# Fitting a nanobody to a DUF1801 protein

The nanobody covers a largely helical surface of its target, a DUF1801 domain-containing protein, where small alanines lie among charged and polar side chains.

Target: MTPGRQPDRNDNQTGPTDVVPAEWIASLPTARQRDDGAQLLQIFGKATGVEPVMWGPSIVGYGALHYRYASGREGDTAKVGFSPRSSAISLYGLQVPGAQDHLVQLGRHRLGAGCVYVPTLAQANLDVLAEVVALAWRA

Starting nanobody: QVQLQESGGGLVQAGGSLRLSCAASGSDISDYFAGWYRQAPGKQREFVAISYKTVTSYAGSVKGRFTISRDNAKNTVYLQMNSLEPEDTAVYYCNVIIDGKRYWGQGTQVTVSA

Structure prediction before any mutation:
Amino acid sequence: MTPGRQPDRNDNQTGPTDVVPAEWIASLPTARQRDDGAQLLQIFGKATGVEPVMWGPSIVGYGALHYRYASGREGDTAKVGFSPRSSAISLYGLQVPGAQDHLVQLGRHRLGAGCVYVPTLAQANLDVLAEVVALAWRA
Amino acid sequence: QVQLQESGGGLVQAGGSLRLSCAASGSDISDYFAGWYRQAPGKQREFVAISYKTVTSYAGSVKGRFTISRDNAKNTVYLQMNSLEPEDTAVYYCNVIIDGKRYWGQGTQVTVSA
């Protein structure tokens, strides 16, 4: 499973799991994580129109993108997604062309490589979040 | 602690409807995730539906046919099952998650005949 396996065609270490995203969110340790996770399920679900799946142990993902690195290594990832963490919420796939105009209005956040971090949804503009998720979903 | 009692199962013909109830006692479940799972003979227990405040989520195989709802005054969670098919035959379990710990009922049998 994890060590010593190198099949670039089908070995997707971040691929979907059978864990139900709403169930995983329900098991998170704090009320804030559970509340934020439930709100994110609604926001992302409405913006994408598809059911989420778990990608790895902690990412709730929507859709799939196939990628290939210059090395020839390839795999799949969620097109957009989120992960409520103990200290922040990670938002994936939102840094697409045109997103910066929305992200400046999101409220308190930090940009990482390929992701956006917000401390809680209580400090975020949820209408802006819905707009940027919809934009990223169409891209 | 919290105790869950399912009811409403039975035998129904394909295309029919049933409403399952899950009455909770010992704790107020209004602010916790509550849901329904099912297990058919020879299969693993599978997710059916879950509810948290205004948010609901469904397994793809039941979306559009099943509706989860709550009556917080009765401390009860429901599953309305319409357009039942033989593959819906299973023991249906209620589940509530309180502070990261799962509580299960004993289940209620649903049998859908052709």

Numbering runs sequentially along each chain and follows no antibody scheme. All structures, and the direction of every change in binding, are computed predictions unconfirmed by experiment.

Initially, binder Phe33 in CDR1 rests on target Ala26 and Arg34. CDR2 meets target Ala22, Asp35, Ala38 and Gln42, while CDR3 reaches target Glu23 and Ala26. Each step makes substitutions in the running best, at first the starting nanobody.

## CDR2 and CDR3 around target Ala22 and Ala26

Step 1. Binder Ile50 in CDR2 rests against target Ala22. What does Ile50Phe do?

Result: A large predicted gain, and this becomes the running best. Phe50 touches target Val20 as well as Ala22, and binder Phe33 trades target Arg34 for Ala22 and Glu23. The ring probably covers the surface around the small alanine more fully.

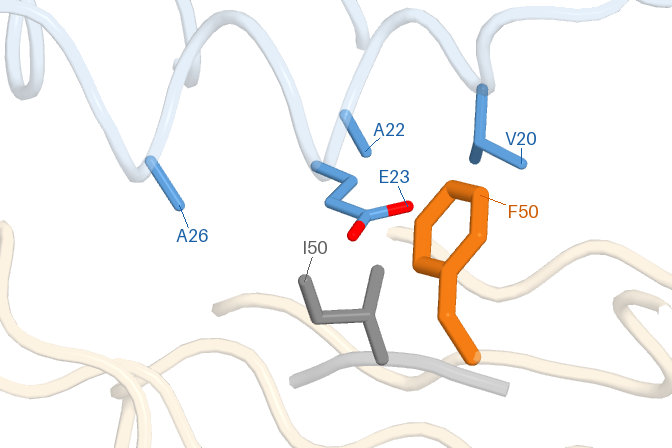
Ile50Phe, with the old side chain gray, the new one orange, and target Val20, Ala22, Glu23 and Ala26 blue. Each close-up shows one of several predicted models, with close polar atoms joined by dashes; the text follows the consensus of the predictions, so the two can differ.

Step 2. Binder Ile97 in CDR3 lies against target Glu23 and Ala26. How does Ile97Met fare?

Result: It scores below the running best. Met97 keeps target Ala26 but exchanges Glu23 for Ser27. A compact, branched side chain may fit here more readily than a long, flexible one.

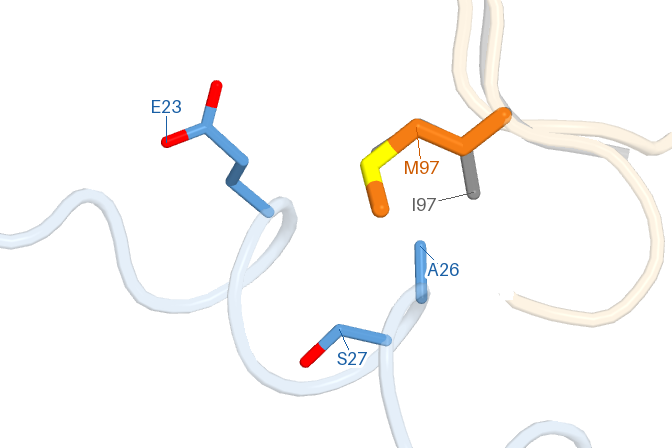
Ile97Met with target Glu23, Ala26 and Ser27.

Step 3. Binder Ser57 in CDR2 hydrogen-bonds to target Glu51. What follows from Ser57Phe?

Result: The design ranks worse. Phe57 meets target Ala22 and Pro52, the binder shifts, and its Phe50 leaves target Val20. In this setting, the new packing apparently fails to repay the lost contacts.

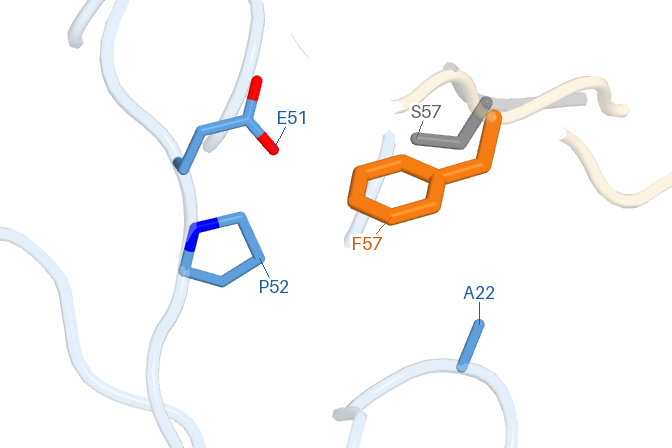
Ser57Phe with target Ala22, Glu51 and Pro52, the old binder overlaid on the new pose.

## The loops facing target Glu23, Arg34 and Gln42

Step 4. Binder Ser57 bonds to target Glu51, binder Asp99 forms a salt bridge with target Arg34, and binder Gly100 grazes target Ala26, Ser27 and Arg34. What does Ser57Thr + Asp99Val + Gly100Arg do?

Result: A predicted loss. In a shifted pose, Thr57 only brushes target Leu41, Val99 has no lasting contact, and Arg100 skims target Ser27 and Pro29. Losing the polar pairings is a plausible cause, though no substitution is isolated.

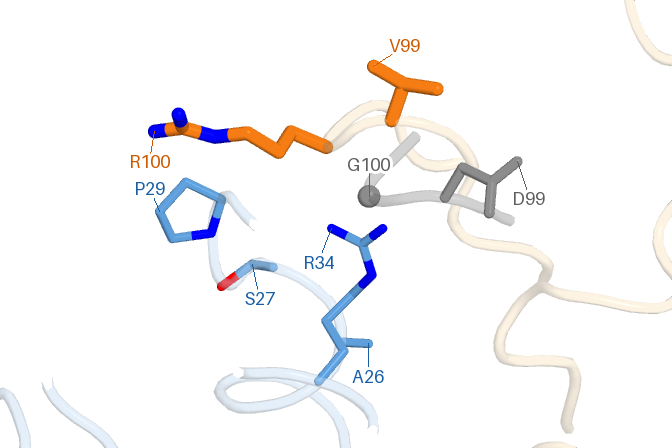
Gly100Arg and Asp99Val with target Ala26, Ser27, Pro29 and Arg34.

Step 5. Binder Val55 in CDR2 sits against target Leu41 and Gln42. How does Val55Met compare?

Result: It is a far poorer predicted binder. Met55 contacts target Ala38 and Gln42, while the binder moves and its Phe33, Tyr52 and Lys53 lose packing against target Glu23, Ala26 and Ala38, respectively. With these neighbors, the longer chain may disturb the fit, despite some new contacts elsewhere.

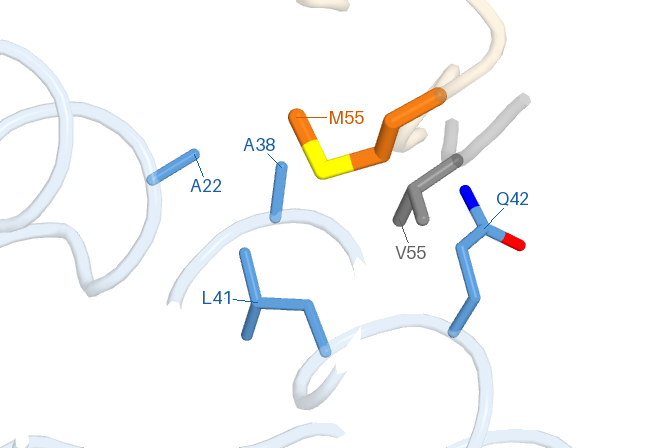
Val55Met with target Ala22, Ala38, Leu41 and Gln42.

Step 6. Binder Thr54 hydrogen-bonds to target Gln42, binder Val55 touches target Leu41 and Gln42, and binder Arg102 forms a salt bridge with target Glu23. What comes of Thr54Leu + Val55Ile + Arg102Asn?

Result: It scores far below the running best. Leu54 finds no steady partner, Ile55 meets target Ala38 and Gln42, and Asn102 scarcely reaches target Glu23. The missing hydrogen bond and salt bridge could both contribute.

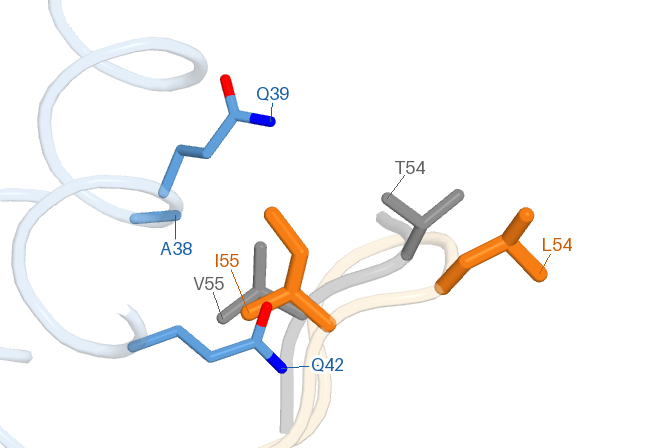
Val55Ile and Thr54Leu with target Ala38, Gln39 and Gln42, the old binder overlaid on the new pose.

Step 7. Binder Phe50 covers target Val20 and Ala22, binder Ile97 touches target Glu23 and Ala26, and binder Arg102 pairs with that glutamate. How does Phe50Ile + Ile97Leu + Arg102Asn rank?

Result: Far worse. The binder cannot be placed reliably, so contacts offer no explanation. Undoing step 1 while removing a positive charge may be responsible.

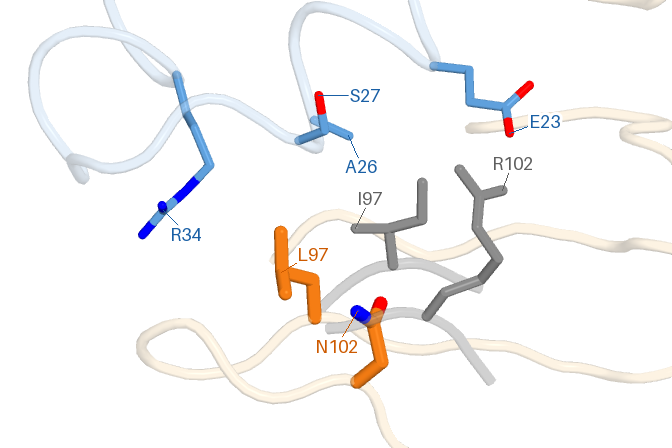
Ile97Leu and Arg102Asn with target Glu23, Ala26, Ser27 and Arg34.

Step 8. Binder Tyr52 in CDR2 spans target Ala22, Ala26 and Ala38. What happens with Tyr52Gly?

Result: A large predicted loss, with no dependable model of the complex. Glycine removes the ring and loosens the backbone, probably leaving these alanines uncovered.

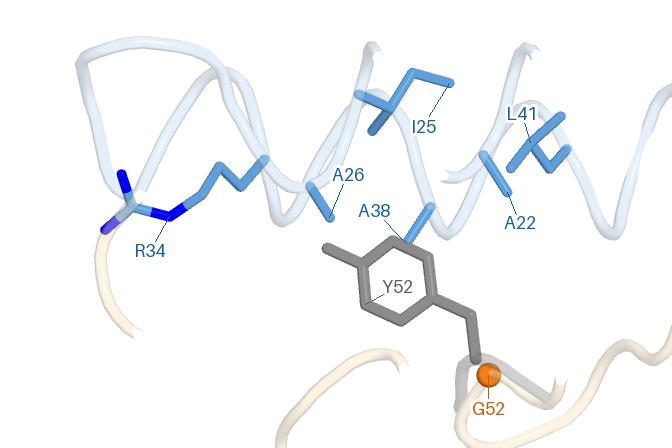
Tyr52Gly overlaid on the earlier pose, with target Ala22, Ile25, Ala26, Arg34, Ala38 and Leu41.

Step 9. Binder Asp99 in CDR3 pairs its negative charge with target Arg34. What does Asp99Tyr do?

Result: The variant ranks far worse. Tyr99 only grazes the arginine, suggesting that its ring and hydroxyl cannot replace the salt bridge.

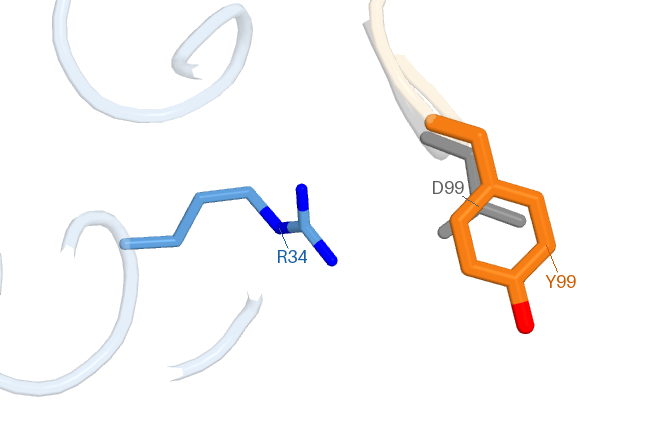
Asp99Tyr with target Arg34, the old binder overlaid on the new pose.

Step 10. Binder Arg102 lies along target Glu23 and forms a salt bridge with it. How does Arg102Ala fare?

Result: It is a poorer predicted binder. Ala102 makes no persistent contact, and the pose changes, rearranging the packing of binder Phe33 and Phe50. The cost could reflect lost bulk as much as lost charge.

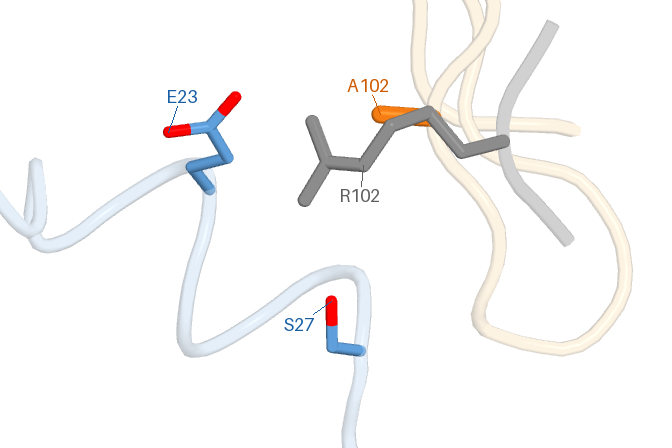
Arg102Ala with target Glu23 and Ser27.

Step 11. The running best still has Asp99 paired with target Arg34. What is the effect of Asp99Phe?

Result: A large predicted loss. Like tyrosine, Phe99 makes only glancing contact with the arginine, strengthening the inference that the negative charge matters.

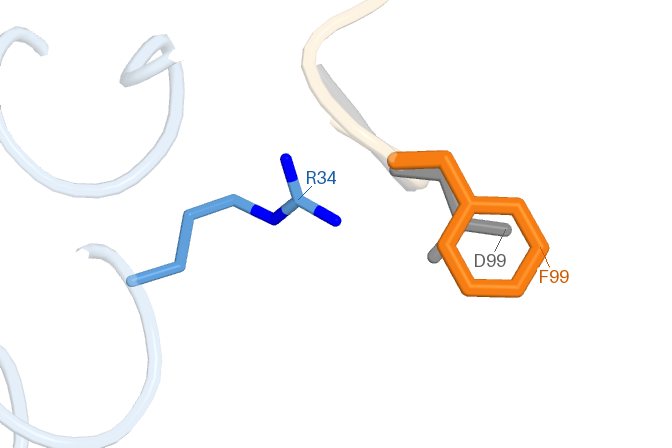
Asp99Phe with target Arg34.

## Across the helical face, from target Ala22 to Gln42

Step 12. Binder Val55 touches target Leu41 and Gln42, binder Ser57 bonds to target Glu51, and binder Ile97 meets target Glu23 and Ala26. What does Val55Met + Ser57Phe + Ile97Val do?

Result: It scores above the running best and replaces it. In a shifted pose, Met55 lies on target Ala38, Gln39 and Gln42, and Phe57 on target Ala22, Ala38, Leu41 and Gln42. Val97 keeps target Ala26.

Val55Met and Ser57Phe each lost alone, so context matters. The substitutions may jointly allow a pose that accommodates both larger side chains, but none can be credited individually.

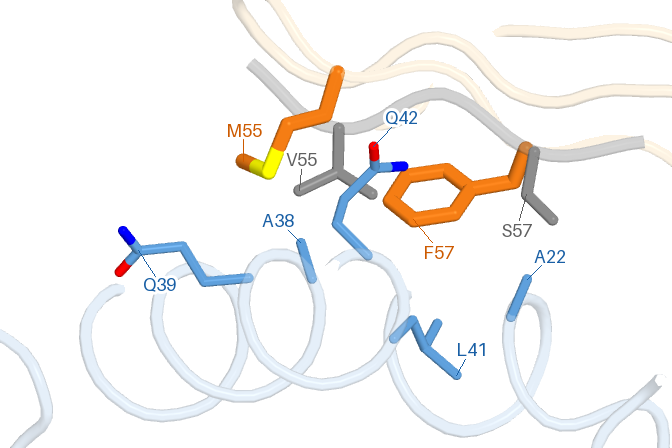
Val55Met and Ser57Phe with target Ala22, Ala38, Gln39, Leu41 and Gln42, the old binder overlaid on the new pose.

Step 13. Binder Phe50 now rests on target Ala22, Glu23 and Ala26. How does Phe50Ile compare?

Result: It ranks worse. Ile50 only brushes target Ala22 and Ala26, and the backbone of binder Thr56 loses its hydrogen bond to target Gln42. The ring's reach seems useful in this pose too.

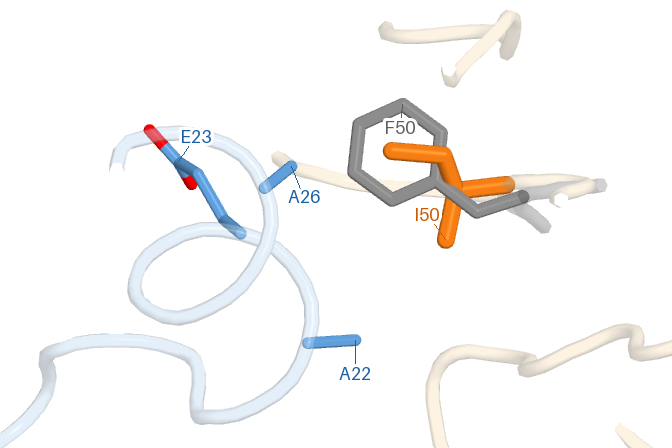
Phe50Ile with target Ala22, Glu23 and Ala26.

Step 14. Binder Phe33 presses against target Ile25, Ala26 and Arg34. What follows from Phe33Leu?

Result: A far poorer predicted binder, whose placement is uncertain. Leucine is also hydrophobic, so the ring's size and flat shape probably matter.

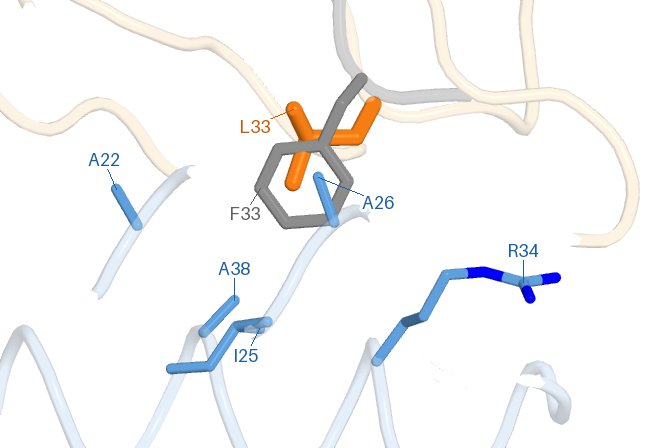
Phe33Leu with target Ala22, Ile25, Ala26, Arg34 and Ala38.

## Polar contacts at target Glu23, Asp35 and Gln42

Step 15. Binder Tyr52 lies on target Arg34, Asp35 and Ala38, hydrogen-bonding to the aspartate, and the backbone of binder Thr56 bonds to target Gln42. Binder Arg102 forms a salt bridge with target Glu23 and hydrogen-bonds to its backbone and to target Ser27. How does Tyr52Val + Thr56Glu + Arg102Lys fare?

Result: It scores far below the running best and yields no trustworthy pose. Loss of the tyrosine ring would fit step 8, although the other substitutions may share the blame.

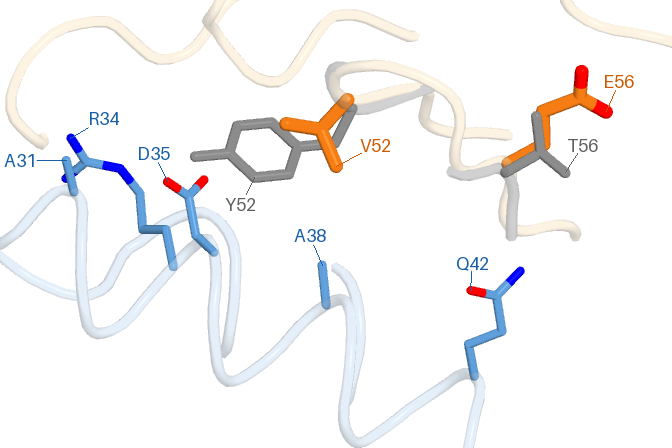
Tyr52Val and Thr56Glu with target Ala31, Arg34, Asp35, Ala38 and Gln42.

Step 16. Binder Arg102 holds those same bonds to target Glu23 and Ser27. What does Arg102Tyr do?

Result: It ranks about level, and the running best keeps arginine. Tyr102 only skims target Glu23 and Ala26, so the contacts do not explain the tie. Bulk may help where alanine fell short, though that step used a different design.

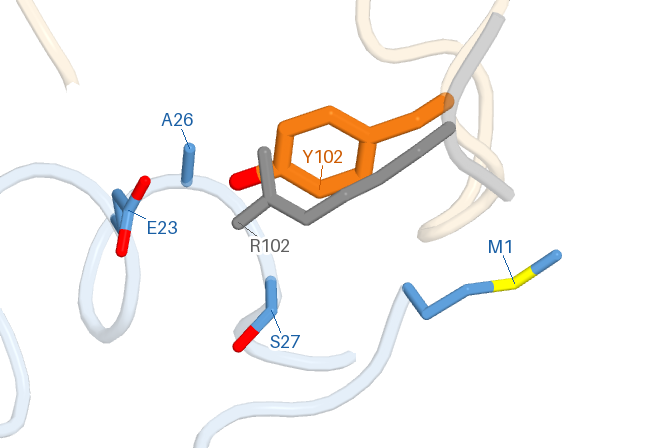
Arg102Tyr with target Met1, Glu23, Ala26 and Ser27.

Step 17. Binder Thr56 in CDR2 hydrogen-bonds through its backbone to target Gln42. What is the effect of Thr56Pro?

Result: A predicted gain, and the substitution is kept. Pro56 makes the same backbone bond, so contacts alone give no reason. Proline restricts the backbone and may steady the loop in a suitable shape.

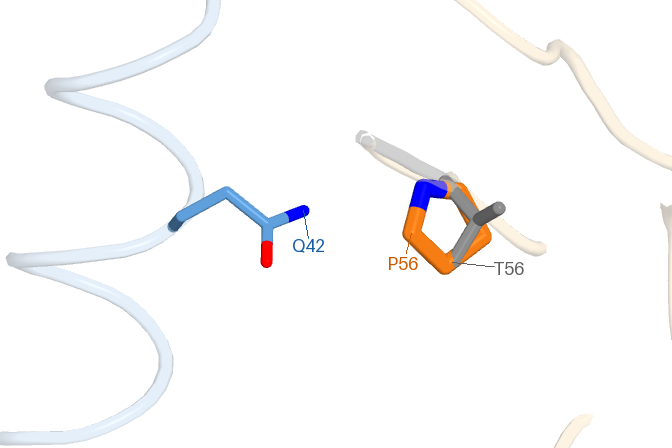
Thr56Pro with target Gln42.

## The whole interface

The best design carries Ile50Phe + Val55Met + Thr56Pro + Ser57Phe + Ile97Val. It ranks far better than the start, and its interface is predicted with confidence.

Final nanobody: QVQLQESGGGLVQAGGSLRLSCAASGSDISDYFAGWYRQAPGKQREFVAFSYKTMPFYAGSVKGRFTISRDNAKNTVYLQMNSLEPEDTAVYYCNVVIDGKRYWGQGTQVTVSA

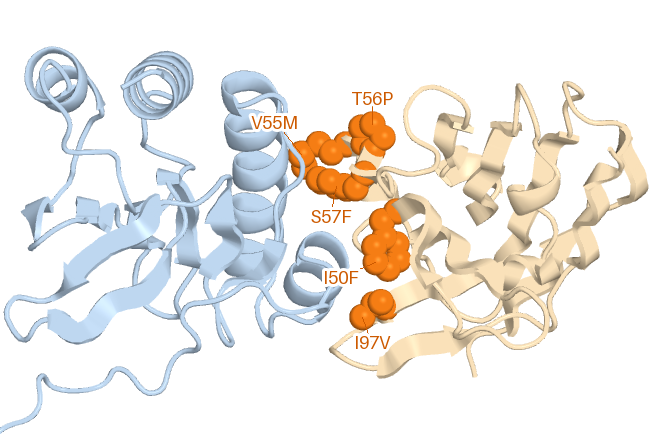
The final complex, with the target pale blue, the binder pale orange, and side chains that differ from the start as orange spheres.

The predictions favor aromatic rings over this target's alanine-rich face: binder Phe33 on target Ile25, Ala26 and Arg34, binder Phe50 on target Ala22 and Ala26, and binder Tyr52 on target Arg34, Asp35 and Ala38. Binder Met55 and Phe57 extend the packing toward target Gln42, but were favored only together and alongside binder Val97. Proline suits binder position 56, where the backbone makes the bond.

Around this core, the final model has binder Tyr37 hydrogen-bonding to target Glu23, and binder Lys53 and Lys63 pairing with target Asp35 and Glu51, respectively, though none was varied. Aspartate was favored at binder position 99 in the earlier pose, although its salt bridge is not among the final contacts. Binder position 102 appears to accept a large side chain, either arginine or tyrosine.

In the binder, the predictions argue against removing the rings at 33, 50 or 52, placing aromatics at 99, putting methionine at 97, trimming 102 to alanine, or introducing Met55 or Phe57 alone.